# Fitting a minibinder to the acidic helices of a YecA family protein

How can a binder cover greasy side chains that lie among charged ones? Burying hydrocarbon is generally favorable, but taking water away from a carboxylate is costly unless a polar partner replaces it. This largely helical site on a YecA family protein from Gammaproteobacteria presents both kinds of chemistry side by side.

Target sequence: MTLATESIVPVAFDELADRMVELGGDGHPAEIHGYISGVLSAGGRPVMKTWLEQVAEQMGDKTLNDAMTEVLTRLYKSTLQQLEAGDFSIQVLLPDDDESLAQRTESLGTWCQSFISGFGQGLSQQNVSDMVEDVLKDFAEISLIEATEENEESEKLFVEVSEFVRMAWLAVFNDLHDKSEDDSSTAGKGSTIH

Starting minibinder of 86 residues: MEDEEIEIEKREFGYFRTYAVDIEKEDGEEYFIIFMFEKKTGKLIPLSIYNGGKVKYISEEIELDDNANEEEIKEKIIKVAKELVQ

Folding the sequences together gives this model.
């Protein structure tokens, strides 16, 4: 397990997709990344075993091999590291720009839907700010969007919406982590700096 | 010629607003820049620049005067956008 003192190499979309195809399981890379991103943003910190079991179950109760375990471990850790760095390096895990707009749009919607689910799972408190509620409503609306035309305007809209999602995600994380501590935290001073 | 190439469209996302900036330079180079405005903090943040299929991520916040109005925000966006594409 790599310590957070060095940058953890982010997981590429195709890297995770290839590992999933090799196992023959259900699901999409955007779904997996969206879910953990929601859990972490809400303050959840599942132990690695719990995270791996969740993904295995989500893929149809697959037995994870070493390659998939490494990728999922890296996905968890790199996502958290980037959120905590707060340097805008975080990326929503989406297909490459070479993929169709329809595929990228569907993946963005899937990511947003899974984020909402993971956020609900990771949340230990009943109250969230109005901003967080608004973002979750926006993510729900984005999850319903279908790309019907592929043209320059639709491409630019996709970029604009995906950039909103990325920044809103960081804002949700910061909102929930600007408090001194989670109620359930057992680590020493594990809270972010005020 | 460069002054003819800047168009700004805005979109509301609750507590956030995006400004989508299209720039076409005299040489035909095209840039598309996304700015985010956080309504509660008054912060304006250039997020990314797209040019020729490449994206660059920006990490600097831009400070505005408290209670900056729409025209002041757009003026700042235009100034920053021109600097970013030089």
């Amino acid at each position: 397990m790599t310590l957070a003192t060095e940058s953890i190499v982010p997981v590429a979309f195709d890297e995770l997709a290839d590992r999933m195809v090799e196992l023959g399981g259900d699901g999409h890379p955007a779904e997996i990344h969206g879910y953990i991103s929601g859990v972490l943003s809400a303050g959840g910190r599942p132990v690695m075993k719990t995270w791996l079991e969740q993904v295995a179950e989500q893929m149809g109760d697959k037995t994870l091999n070493d390659a998939m375990t490494e990728v999922l471990t890296r996905l968890y850790k790199s996502t958290l590291q980037q959120l905590e760095a707060g340097d805008f390096s975080i990326q929503v895990l989406l297909p490459d720009d070479d993929e169709s707009l329809a595929q990228r749009t569907e993946s963005l919607g899937t990511w947003c839907q899974s984020f909402i689910s993971g956020f609900g799972q990771g949340l230990s408190q009943q109250n969230v700010s109005d901003m967080v509620e608004d973002v979750l409503k926006d993510f729900a609306e984005i999850s319903l969007i279908e790309a019907t035309e592929e043209n320059e305007e639709s491409e630019k809209l996709f970029v604009e919406v995906s950039e909103f999602v990325r920044m809103a995600w960081l804002a949700v994380f910061n909102d929930l982590h600007d408090k001194s501590e989670d109620d359930s935290s057992t680590a020493g001073k594990g809270s972010t700096i005020h | 010629m460069e002054d003819e190439e800047i168009e700004i469209e805005k979109r509301e996302f609750g507590y956030f607003r995006t400004y989508a900036v299209d720039i076409e330079k005299e040489d035909g180079e095209e840039y598309f820049i996304i700015f985010m405005f956080e309504k509660k903090t008054g912060k304006l943040i250039p997020l990314s620049i797209y040019n020729g299929g490449k994206v660059k991520y920006i990490s600097e916040e831009i400070e505005l005067d408290d209670n900056a109005n729409e025209e002041e925000i757009k003026e700042k966006i235009i100034k920053v956008a021109k600097e970013l594409v030089q």

The binder lays its strands and loops across the target's nonpolar F88, M131, V159, F164 and M167, and its acidic D130, D134, E160 and E163. Every residue named here with a number above 86 belongs to the target. However plausible they look, all structures and binding effects are computed, not measured. Each step makes one or more replacements in the incumbent, the best design so far.

## T18K

Problem: Binder T18, on the second strand, rests against target E160 and hydrogen-bonds to it. Does the T18K variant hold on as well as before?

Solution: No, it is predicted to hold far less well, and the starting design stays. No reliable bound arrangement emerges. Lysine complements glutamate in charge, but may be too long for the space threonine occupies.

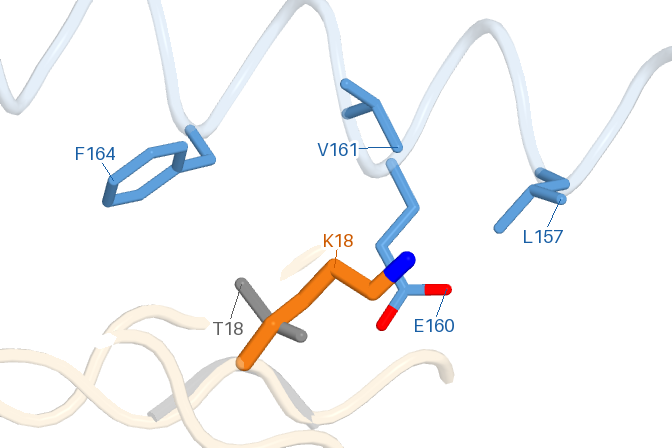
T18K laid onto the earlier pose, with the old side chain gray, the new one orange, and target L157, E160, V161 and F164 blue. In every panel, a dashed line is a polar contact in that particular model; the text counts only contacts that most of the models share.

## P46G

Problem: Binder P46, on the fourth strand, has no lasting target contact. If we swap in P46G, does the binder hold on any differently?

Solution: Yes, its predicted hold weakens, so proline stays. G46 only grazes target M167. Elsewhere contacts come and go: binder K40 pairs with target D130, while binder L47 leaves M167. Flexible glycine may loosen a strand that proline holds in shape.

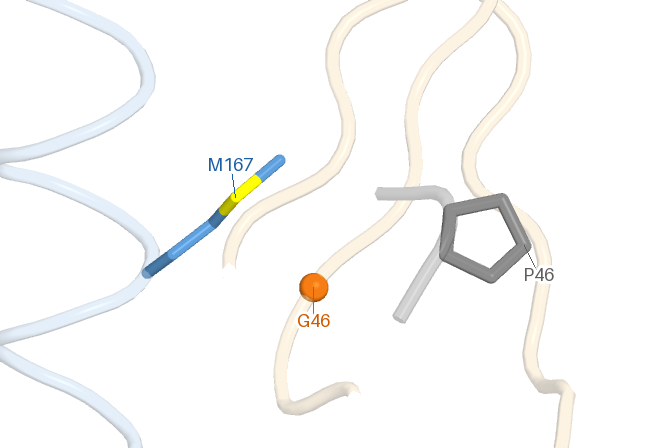
P46G near target M167, with the old binder laid onto the new pose.

## I34V

Problem: Binder I34, on the third strand, lies against target E160 and E163. Is I34V likely to harm binding?

Solution: No, it is predicted to be neutral, and the incumbent stands. Valine keeps the E160 contact but falls short of E163, suggesting that isoleucine's extra carbon contributes little.

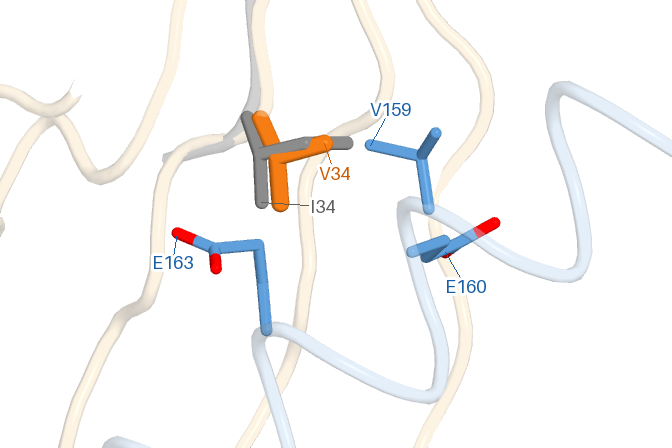
I34V beside target V159, E160 and E163.

## Y15K+I34K

Problem: Binder loop residue Y15 covers target D130, M131 and D134, while I34 meets E160 and E163. Tighter or looser binding after Y15K+I34K?

Solution: Far looser, by prediction, and the pair is dropped. The variant finds no convincing placement. Although both positions face acids, added positive charge apparently cannot make up for lost packing. Either replacement could be responsible.

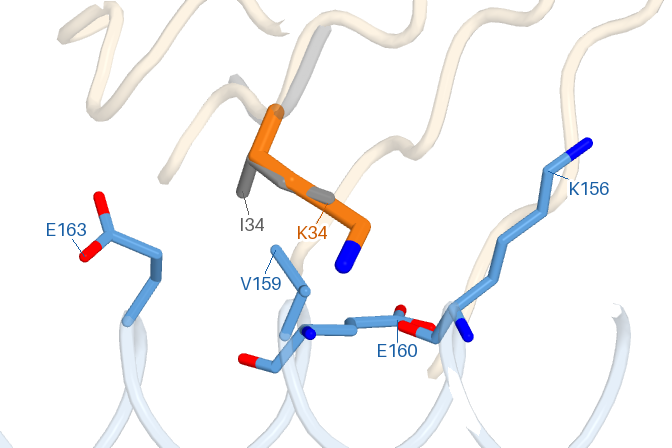
I34K laid onto the earlier pose, near target K156, V159, E160 and E163.

## T18F+F32E

Problem: Binder T18 hydrogen-bonds to target E160, and F32, on the third strand, leans on target K156 and V159. Is binding increased, decreased or unchanged by T18F+F32E?

Solution: Predicted binding is greatly decreased, and neither replacement is kept. The complex becomes uncertain. Phenylalanine removes a hydroxyl and may crowd position 18, while glutamate would put charge beside nonpolar V159; their effects cannot be separated.

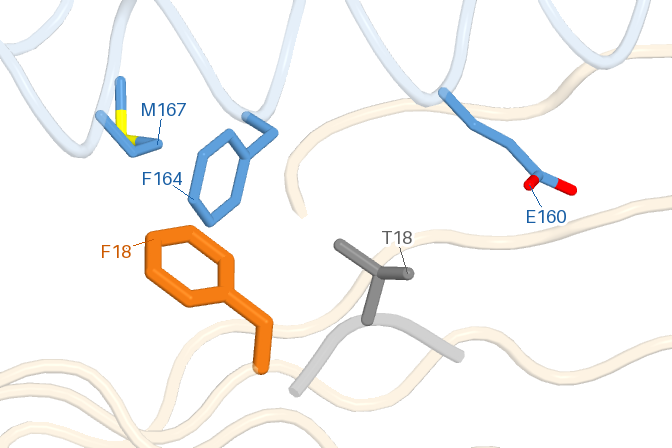
T18F with target E160, F164 and M167.

## R11K

Problem: Binder R11, on the first strand, lies along target E160 and forms a salt bridge with it. Does the R11K variant still hold on as well?

Solution: No, its modelled hold is much weaker, so arginine stays. Lysine touches E160 without the salt bridge, and binder Y15 loses target D134. Arginine's longer reach and broad, flat tip may matter in ways that charge alone does not.

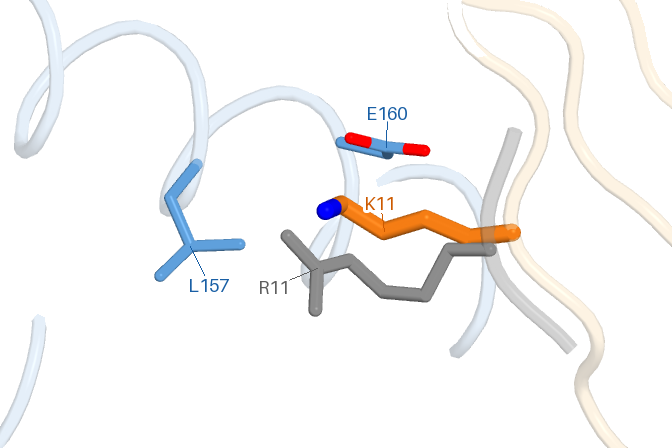
R11K next to target L157 and E160.

## Y15N+L47K

Problem: Binder Y15 sits on target D130, M131 and D134, and L47, on the fourth strand, on E163 and M167. Does swapping in Y15N+L47K change the hold?

Solution: Yes, the binder is predicted to lose much of its hold, and the pair is discarded. No dependable docking remains. Losing the ring over M131, bringing charge against M167, or both could explain this.

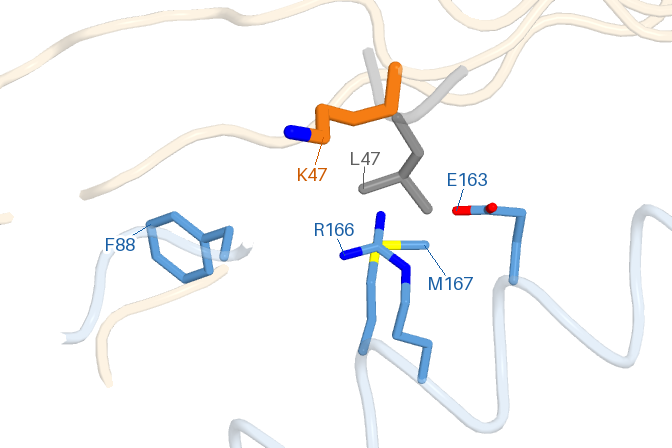
L47K among target F88, E163, R166 and M167.

## F13R

Problem: Binder F13, in the loop between the first two strands, touches target F164. Is F13R likely to be harmful?

Solution: Yes, it is predicted to be very harmful, and is not retained. The binder has no well-defined position on the target. Despite the acids nearby, arginine is probably a poor substitute for a ring against F164.

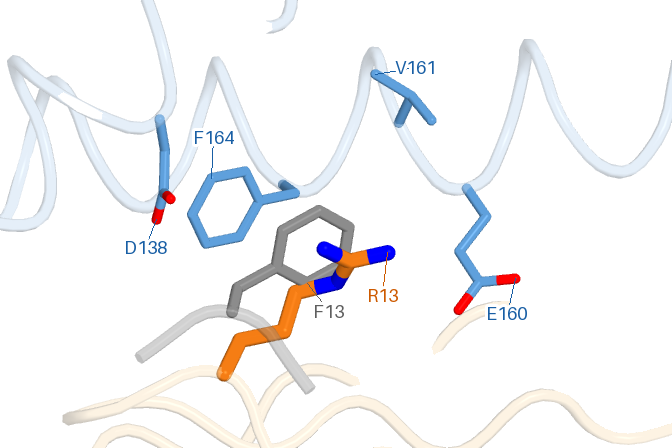
F13R with target D138, E160, V161 and F164.

## F32H

Problem: Binder F32 presses against target K156 and V159. Tighter or looser after F32H?

Solution: Much looser in the prediction, leaving the incumbent in place. No trustworthy complex forms. Histidine is still a ring, but smaller and more polar, so it probably suits valine and the hydrocarbon stem of lysine less well.

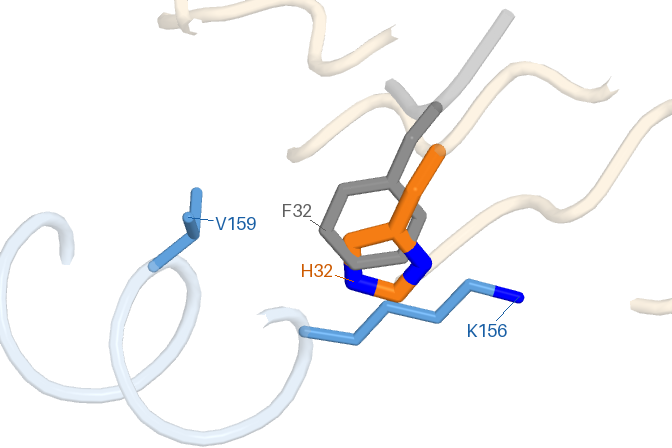
F32H beside target K156 and V159.

## F13Y

Problem: The binder's F13 has target F164 as its only steady partner. Does F13Y leave binding increased, decreased or unchanged?

Solution: Predicted binding is greatly increased, and F13Y becomes the incumbent. Tyrosine keeps F164, reaches target D138 and E160, and hydrogen-bonds to E160. The backbone of binder G14 now bonds to D138, while binder F16 gains V135 and T18 gains F164, although Y15 loses D130 and F16 loses A171. Tyrosine seems to suit this mixed surface by offering a ring to the greasy part and a hydroxyl to the acid.

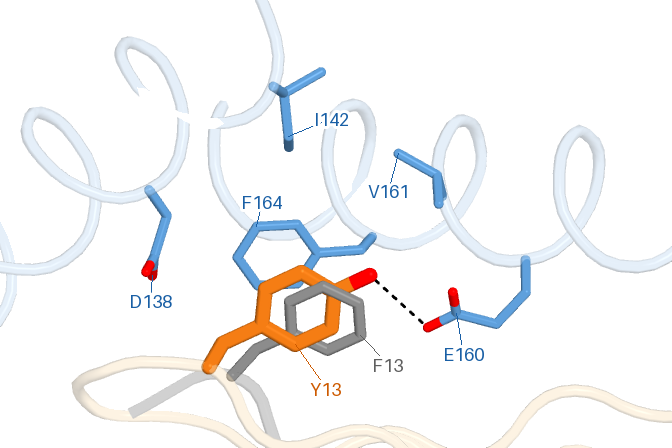
F13Y among target D138, I142, E160, V161 and F164.

## Y13R+F32V

Problem: Binder Y13 now meets target D138, E160 and F164, while F32 covers K156 and V159. Does the Y13R+F32V variant hold on as well as the incumbent?

Solution: No, it is expected to hold far less well, and is set aside. Its placement is unresolved. Arginine at 13 is already damaging alone, so it may suffice here; the cost of valine is unknown.

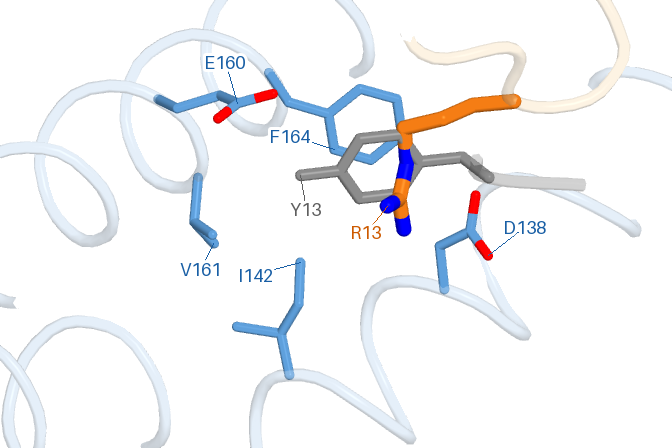
Y13R with target D138, I142, E160, V161 and F164.

## G14S+M36Y

Problem: Binder loop residue G14 bonds through its backbone to target D138, and M36, on the third strand, contacts F164 and M167. With G14S+M36Y swapped in, is the hold any different?

Solution: Yes, the computed hold is weaker, and the incumbent remains. The binder shifts: S14 only brushes target M131 and D134, Y36 trades F164 for F88, and binder Y13 loses D138 and E160. Serine may disturb the loop, or the bulky tyrosine may displace the sheet.

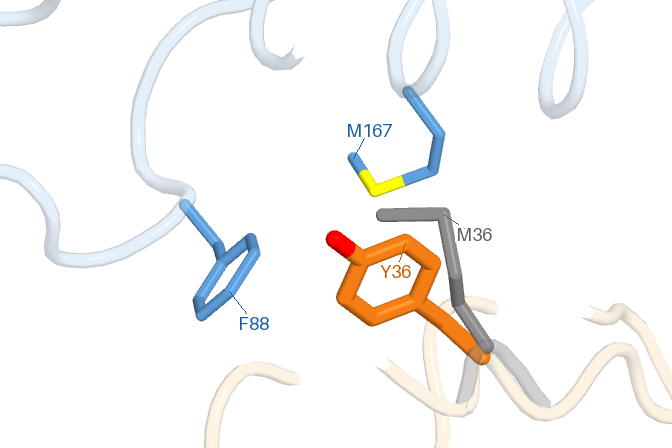
M36Y near target F88 and M167, with the old binder laid onto the new pose.

## Y13W+S59P

Problem: Binder Y13 touches target D138 and F164 and hydrogen-bonds to E160; S59, in another loop, touches target F88. Is Y13W+S59P likely to harm binding?

Solution: No, it is predicted to be beneficial, and both replacements enter the incumbent. W13 gives up E160 but keeps D138 and F164 and adds target I142 and V161. P59 still meets F88, while binder Y57 leaves target R166. The larger ring plausibly buries more nonpolar surface, and proline may stiffen its loop, but neither can be credited alone.

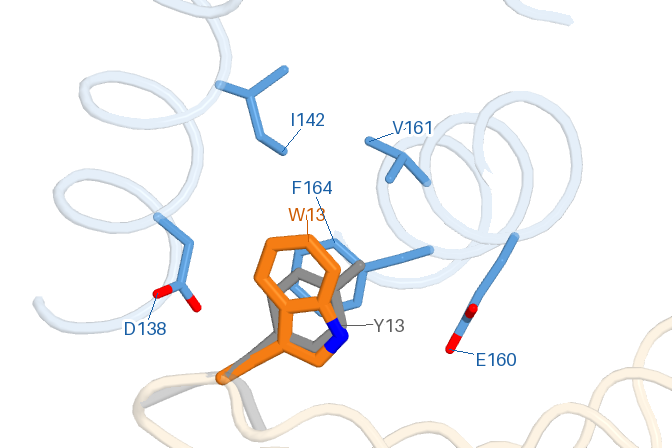
Y13W among target D138, I142, E160, V161 and F164.

## Y50H

Problem: Binder Y50, on the fourth strand, rests on target V159. Tighter or looser binding after Y50H?

Solution: Neither, really, in the prediction, so tyrosine stays. Histidine maintains the V159 contact, and binder Y57 regains target R166. This position appears to tolerate a smaller polar ring better than position 32 does, though both face V159.

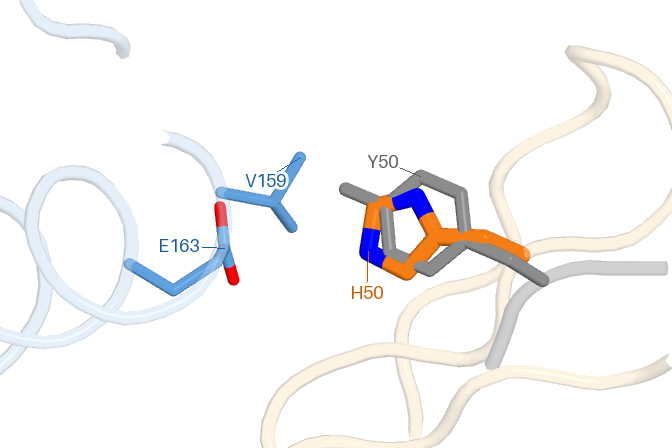
Y50H beside target V159 and E163.

## W13V

Problem: Binder W13 spans target D138, I142, V161 and F164. Should binding after W13V be classed as increased, decreased or unchanged?

Solution: Sharply decreased, as modelled, and tryptophan is kept. Valine reaches only F164. The binder shifts, losing its G14 backbone bond to D138, its T18 contact with F164 and its K40 salt bridge to D130. A short side chain probably leaves the loop unsupported.

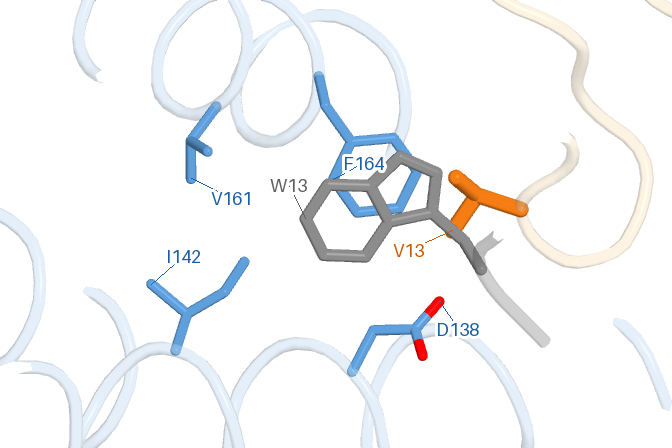
W13V with target D138, I142, V161 and F164.

## W13I

Problem: Binder W13 extends from target F164 to D138, I142 and V161. Does the W13I variant, one carbon larger than the valine version, hold on as well as the incumbent?

Solution: No, its predicted hold is far weaker, and it is dropped. Isoleucine also meets only F164, and the same neighboring contacts disappear. New contacts from binder F16 to target M167 and A168 do not compensate. Greasiness apparently falls short without a ring's breadth and reach.

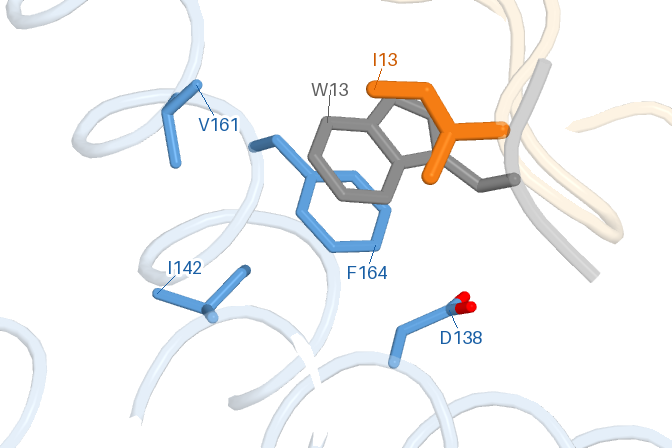
W13I with target D138, I142, V161 and F164.

## E9S

Problem: Binder E9, on the first strand, has no regular partner on the target. If we swap in E9S, does the hold change?

Solution: Not really; predicted binding is about the same, and E9 stays. Serine also makes no lasting contact, yet binder R11 loses its packing and salt bridge with target E160. Losing that bridge therefore seems insufficient to explain the R11K result.

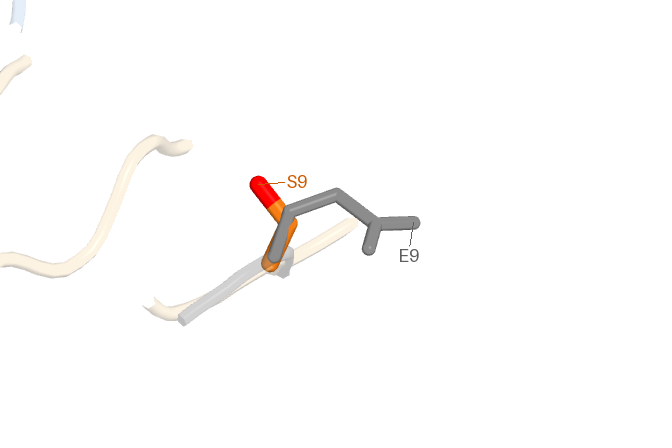
E9S, with no target residue close enough to be drawn.

## E9S+I34V

Problem: Binder E9 stands clear of the target, and I34 now touches only target E160. Is E9S+I34V likely to be harmful?

Solution: No, the pair is expected to be neutral, and the incumbent is unchanged. S9 finds no partner, V34 retains E160, and binder R11 again lets go of that acid. Two replacements tolerated separately appear to carry no hidden cost together.

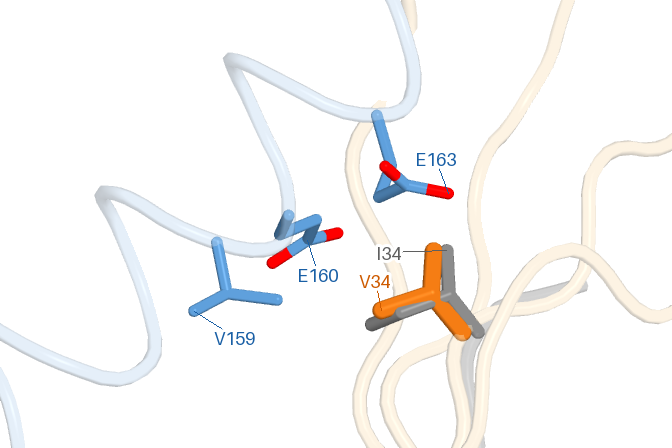
I34V near target V159, E160 and E163.

## What does this target want?

The best design carries F13W+S59P relative to the start, reached by way of F13Y. It is predicted to bind far better than the starting design, with a confidently modelled interface.

Final sequence: MEDEEIEIEKREWGYFRTYAVDIEKEDGEEYFIIFMFEKKTGKLIPLSIYNGGKVKYIPEEIELDDNANEEEIKEKIIKVAKELVQ

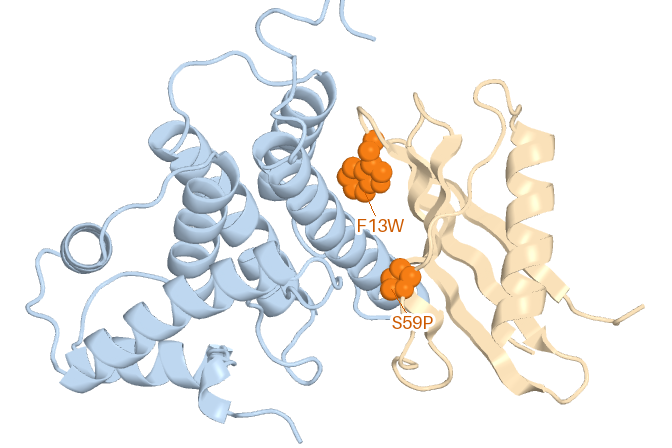
The whole final complex, with the target pale blue, the binder pale orange, and the side chains of F13W+S59P as orange spheres.

The predictions favor a large aromatic residue at binder position 13. Tyrosine combines packing on target F164 with a hydrogen bond to E160; tryptophan, which does better still in the company of P59, extends to I142 and V161. Arginine, valine and isoleucine all fare poorly there. Next door, the favored design uses the G14 backbone to bond to target D138, with Y15 and F16 covering M131.

Along the binder's strands, the predictions favor arginine over lysine at 11, small polar threonine at 18, a hydrophobic ring at 32 and proline over glycine at 46. Binder M36 and L47 cover target M167, and I45 and P59 meet F88, although their individual contributions are untested. Positions 9, 34 and 50 accept the modest replacements tried.

The main thing to avoid is trading packing for positive charge simply because the target is acidic: every variant that introduces lysine or arginine is predicted to bind much worse. The modelled site prefers well-fitted nonpolar surfaces, with polar groups placed where the acids can reach them.